# A nanobody interface with translation initiation factor 5A

## The starting design and how it sits

The starting design is a 120-residue nanobody that lies across strands and loops of translation initiation factor 5A from Methanopyrus kandleri. All structures and binding effects described here are predicted by computation, and none has been measured in a laboratory.

Target sequence: MDVAVKKVEVRQLKKGKYIMIDDEPCKIVEYTTSSPGKHGSAKARIVAVGLFDGKKRTLTKPVDAKVDVPVIERKTAQVVSDMGDTVQLMDMETYETFEVQKPEDEELASQLEPGTMVEYMEAAGKRKIVGIKEEE

Starting nanobody: QVQLVESGGALVQPGGSLRLSCAASGFTVRYSNMSWYRQAPGKEREWVAAIASNGGKISYEDSVKGRFTISRDDARNTVYLQMNSLKPEDTAVYYCARFVLYYLEPYFYWGQGTQVTVSS

Numbering is sequential along each chain and follows no antibody scheme. Target residues are always identified as such, and all others belong to the binder.

CDR3 supplies much of the interface. F99, P106 and F108 gather around target V49, L101 rests against target L51 and K128, and L104 meets target R74, M121 and V130. Y103 forms a backbone hydrogen bond with target V130, while E105 pairs with target K27. CDR1 and CDR2 face a largely acidic region that includes target D85, Q101, E104 and E106. The framework also contributes, with Y37, E44 and W47 reaching target K56, R45 and K55, respectively.

Each round mutates the best design so far, called the baseline, and is judged against it.

## CDR1 and the nonpolar contacts of CDR3

Round 1 introduces G26->Y, and the variant is predicted to bind about as strongly as the baseline. Glycine only grazes target E106, and the much larger tyrosine does no more, which suggests that the ring finds little to engage at this edge of CDR1. Elsewhere, N33 loses its hydrogen bond to the backbone of target F52. The baseline keeps G26.

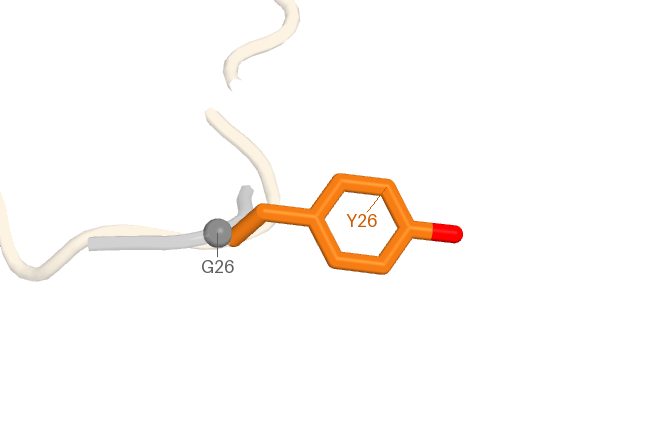
G26->Y, with no target residue near enough to draw; close-ups show the old side chain in gray, the new one in orange and target residues in blue. Throughout, dashed lines are the polar contacts of just the one model drawn; the text goes by what most predictions agree on, which may be fewer bonds.

In round 2, the binder carrying T28->K shows essentially no change in predicted affinity. Lysine preserves the backbone hydrogen bond to target E106 but replaces threonine's other hydrogen bond with packing, and P106 gains contact with target K27. No salt bridge forms with target E106, so placing opposite charges near each other does not ensure that they pair. T28 stays.

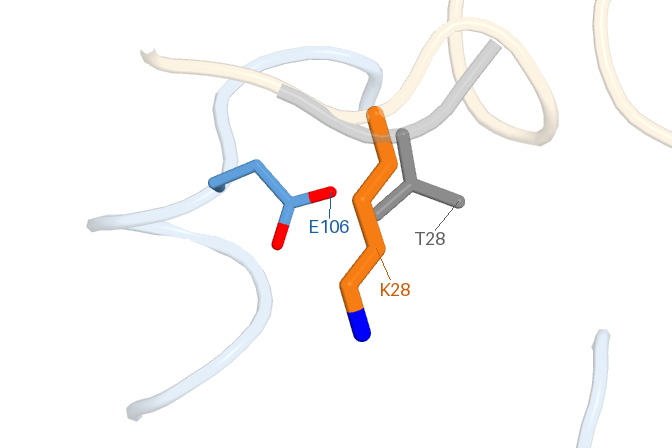
T28->K beside target E106.

Round 3 combines R30->H, L104->W and P106->W, giving what is predicted to be a far poorer binder. In the baseline, R30 forms a salt bridge with target D85, L104 fits against target R74, M121 and V130, and P106 lies on target V49. The variant cannot be placed reliably, so its contacts are unknown. The tryptophans may crowd the CDR3 surface, and losing proline may loosen the loop, but the effects cannot be separated. None of the mutations is kept.

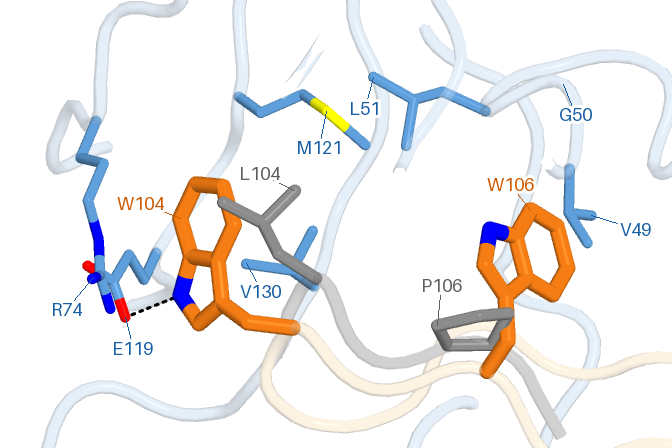
L104->W and P106->W with nearby target residues, including V49, R74, M121 and V130.

In round 4, F99->Y is expected to tie with the baseline on binding. Phenylalanine contacts target V49, L51, D53 and G54. Tyrosine still lies against target V49 and G54 and adds hydrogen bonds to the backbone of target G50 and L51, while N33 and R98 lose theirs to the backbone of target F52 and E104. Gains and losses plausibly cancel, and F99 remains.

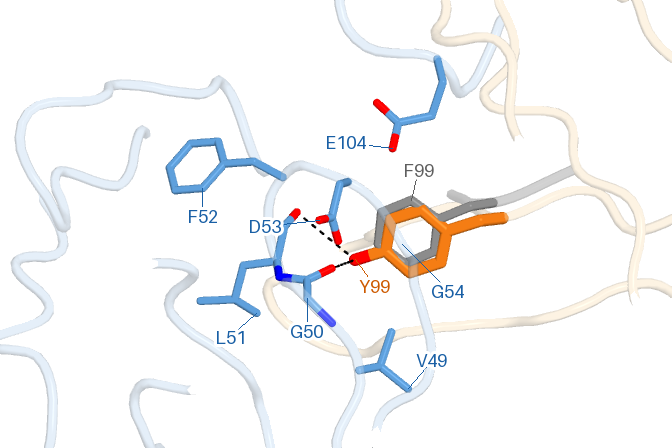
F99->Y with target V49 through G54 and E104.

With L101->D in round 5, the binder ends up with far worse predicted binding. Leucine sits against target L51 and K128, whereas the aspartate variant yields no dependable model of the complex. An acid might seem a natural partner for lysine, but much of a lysine side chain is hydrocarbon. The likely explanation is that this site needs nonpolar bulk and penalizes a partly buried charge. L101 is retained.

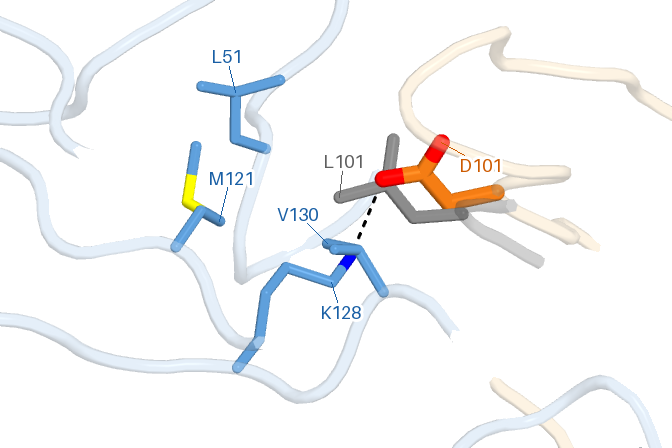
L101->D among target L51, M121, K128 and V130.

With Y31->H in place in round 6, modelled binding is stronger than for the baseline. Tyrosine makes only glancing contact with target D85, P103 and E104, and histidine is similarly peripheral, near target D85, E104 and E106. A smaller polar ring may suit this acidic rim, although the contacts do not explain the gain. The H31 variant becomes the baseline.

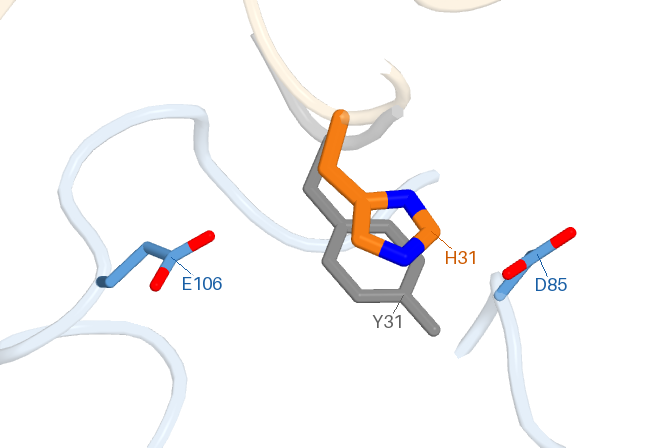
Y31->H near target D85 and E106.

Round 7 brings R30->S, H31->Y and N54->A, and the computed association is about as strong as in the baseline. Serine gives up the salt bridge to target D85, position 31 remains peripheral, and position 54 only brushes target Q101 in both models. Meanwhile, R98 gains a salt bridge with target D105, Y37 bonds to the backbone of target G54, and N33 shifts its hydrogen bond from target E104 to the backbone of target D53. These adjustments may offset the lost arginine and the return of tyrosine. The baseline is unchanged.

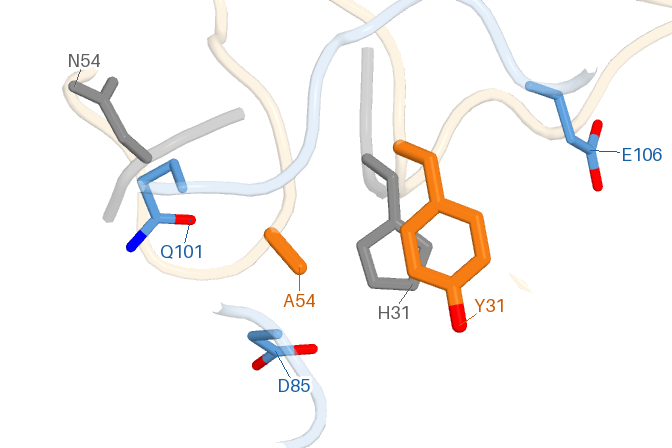
H31->Y and N54->A with target D85, Q101 and E106.

## The central stretch of CDR3

In round 8, the binder carrying V100->N, Y103->I and P106->M shows a large loss of predicted affinity. In the baseline, V100 contacts target D105 and P106 contacts target V49, while Y103 lies along target G131 and I132 and bonds to the backbone of target V130 and I132. The variant's placement is too uncertain to interpret. Removing an aromatic ring and a rigid proline may disturb the loop's alignment with the target strand, though V100->N could also contribute. All three mutations are discarded.

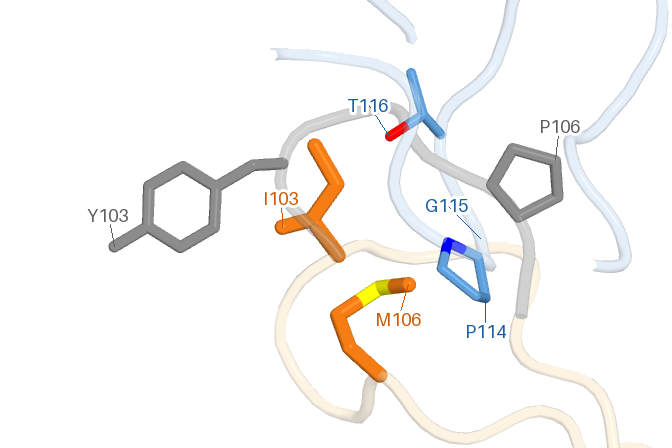
Y103->I and P106->M, with the old binder laid onto the new pose and target P114, G115 and T116 drawn.

Round 9 places F99->N in the binder, which is predicted to make it far poorer than the baseline. The phenyl ring covers target V49 and G54, and with asparagine no trustworthy binding arrangement emerges. Since tyrosine is tolerated here, the position appears to accept a polar group provided that a broad ring remains for packing. F99 is kept.

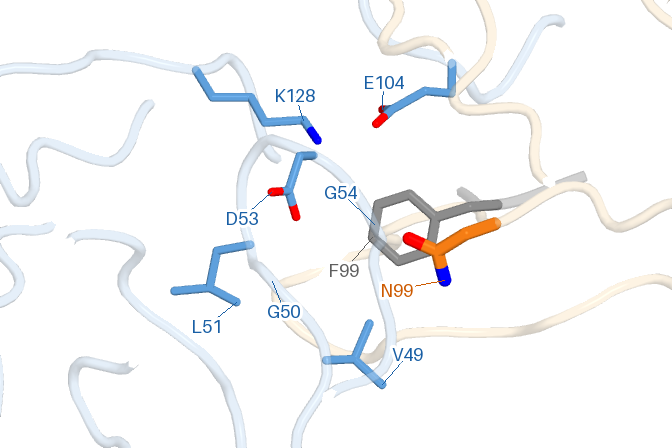
F99->N with surrounding target residues, including V49, L51, G54 and E104.

In round 10, Y102->R is expected to beat the baseline on binding. Tyrosine merely skims target V130, whereas arginine forms a salt bridge with target D105. The backbone of L101 also gains a hydrogen bond to target E104, as N33 and R98 lose theirs to that residue. The benefit probably comes from giving an underused position a long, positive side chain that reaches an acidic partner. R102 is carried forward.

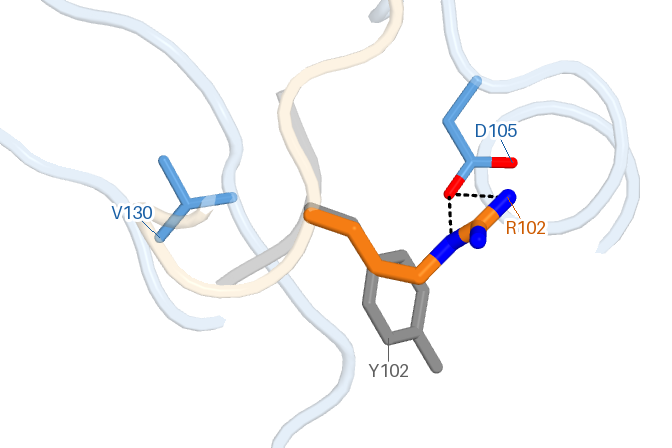
Y102->R with target D105 and V130.

## CDR1 and CDR2 along the acidic loops

After N33->I, A52->I and G55->I in round 11, the binder ends up with better predicted binding. Previously, N33 has only marginal contact with target F52 and E104, and A52 and G55 have no persistent partner. Now I33 rests on target E104, I52 on target D53 and I55 on target Q101. Even polar residues offer carbon atoms for packing, so the isoleucines plausibly fill gaps at the interface. Their individual shares are unknown, and all three enter the baseline.

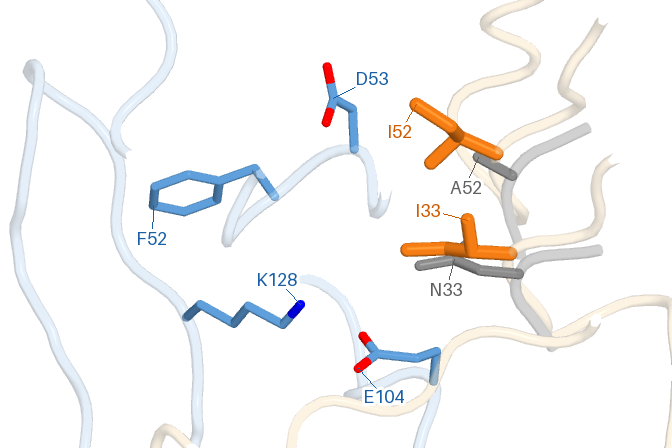
N33->I and A52->I with target F52, D53, E104 and K128.

With V29->I, S32->A and N54->A in place in round 12, computed binding is about the same as for the baseline. Position 29 makes no stable contact in either form, and position 32 stays at the fringe of target E104. Alanine at 54 loses the packing against target D85 and the hydrogen bond to target Q101. In possible compensation, H31 bonds to target D85 and I33 reaches target D53. The set is not adopted.

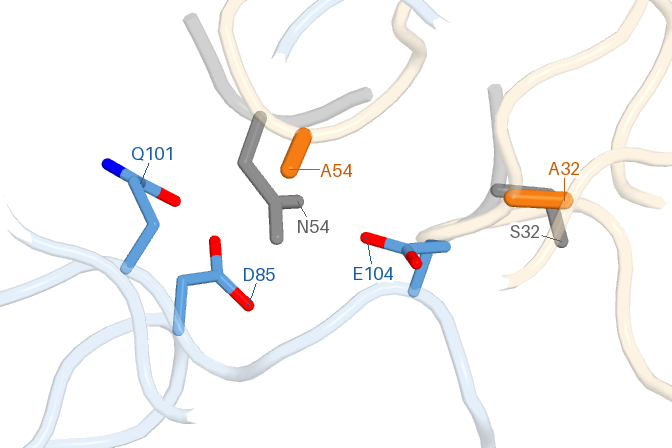
N54->A and S32->A with target D85, Q101 and E104.

In the I52->G, N54->T and R98->Q variant of round 13, the predicted interaction is weaker than in the baseline. Glycine abandons the contact with target D53, threonine preserves asparagine's contacts with target D85 and Q101, and glutamine turns a marginal contact into a hydrogen bond to the backbone of target E104. CDR1 contacts also change: H31 engages target D85 and K102, I33 moves from target E104 to D53, and T28 loses its hydrogen bonds to target E106. The losses at positions 52 and 28 may outweigh the gains, but no mutation is isolated. The baseline stands.

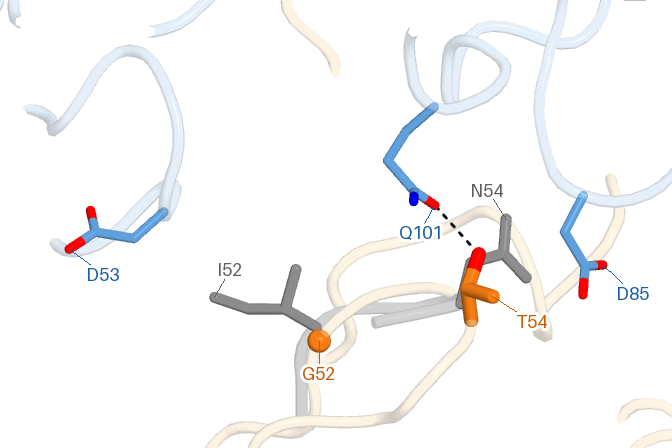
N54->T and I52->G with target D53, D85 and Q101.

## The distal half of CDR3 and the neighbouring loops

In round 14, S32->A, N54->A and F108->I together are predicted to edge slightly ahead of the baseline. A32 drops a faint contact with target E104, and A54 retains only a light touch on target D85 and Q101. Isoleucine at 108 meets target V49 and K56 as phenylalanine does, while F99 gains packing with target L51 and P106 with target K27. Both alanines also appear in the tie of round 12, hinting that I108 helps CDR3 settle, although V29->I in that round clouds the comparison. All three mutations are carried forward.

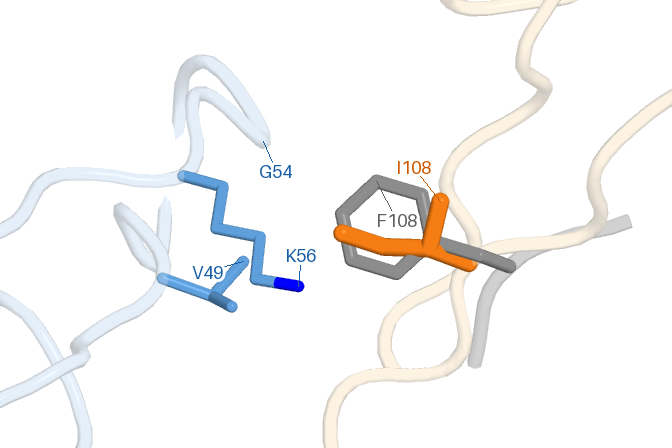
F108->I with target V49, G54 and K56.

With I52->K, R102->N and L104->W in round 15, the binder ends up far worse in modelled binding. The mutations replace the isoleucine against target D53, the arginine paired with target D105, and the leucine against target R74, M121 and V130. No reliable complex is obtained, so new contacts cannot be assigned. Tryptophan at 104 also accompanies the large loss in round 3, which is consistent with limited room there, but it is never tested alone. The variant is set aside.

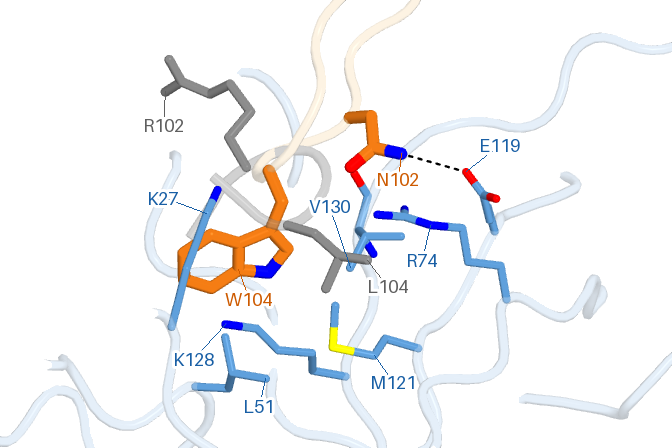
L104->W and R102->N with nearby target residues, including K27, R74, M121 and V130.

With V29->I, I58->T and I108->V in place in round 16, predicted binding is weaker than for the baseline. Positions 29 and 58 have no lasting target contact before or after. Valine, one carbon smaller than isoleucine, no longer holds against target V49 and K56. I52 also loses target D53 and P106 loses target K27, although F99 gains target D53. Insufficient reach at 108 is a plausible cause, but indirect effects of the other mutations cannot be excluded. None is kept.

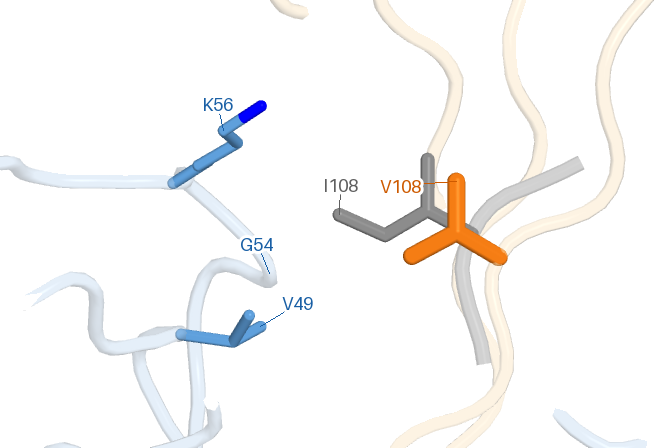
I108->V with target V49, G54 and K56.

## The interface as a whole

The best design overall is that of round 14, which carries Y31->H, S32->A, N33->I, A52->I, N54->A, G55->I, Y102->R and F108->I. It is predicted to bind far better than the starting design, and its interface is modelled with confidence.

Final nanobody: QVQLVESGGALVQPGGSLRLSCAASGFTVRHAIMSWYRQAPGKEREWVAAIISAIGKISYEDSVKGRFTISRDDARNTVYLQMNSLKPEDTAVYYCARFVLRYLEPYIYWGQGTQVTVSS

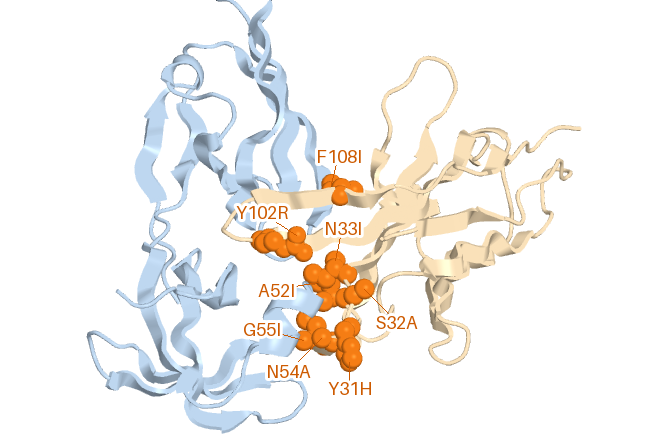
The final complex, with the target in pale blue, the binder in pale orange and side chains that differ from the start as orange spheres.

The predictions favor a binder whose CDR3 covers the nonpolar surface around target V49, L51, M121 and V130. The clearest preferences are an aromatic ring at 99 and a nonpolar side chain such as leucine at 101. Combined mutations give less direct support for keeping V100, Y103, L104 and P106, and for isoleucine or phenylalanine at 108. Around this core, the favored design pairs R102 with target D105, has histidine at 31, and sets isoleucines at 33, 52 and 55 against target E104, D53 and Q101. It preserves the salt bridges of E44 and E105, the framework contacts of Y37 and W47, and the backbone bond from position 28 to target E106.

The tested changes at 26, 28, 32 and 54 appear to matter little. The predictions argue against aspartate at 101 and asparagine at 99 and, more tentatively, against tryptophan at 104, larger replacements for P106, and side chains at 52 or 108 too short to reach the target.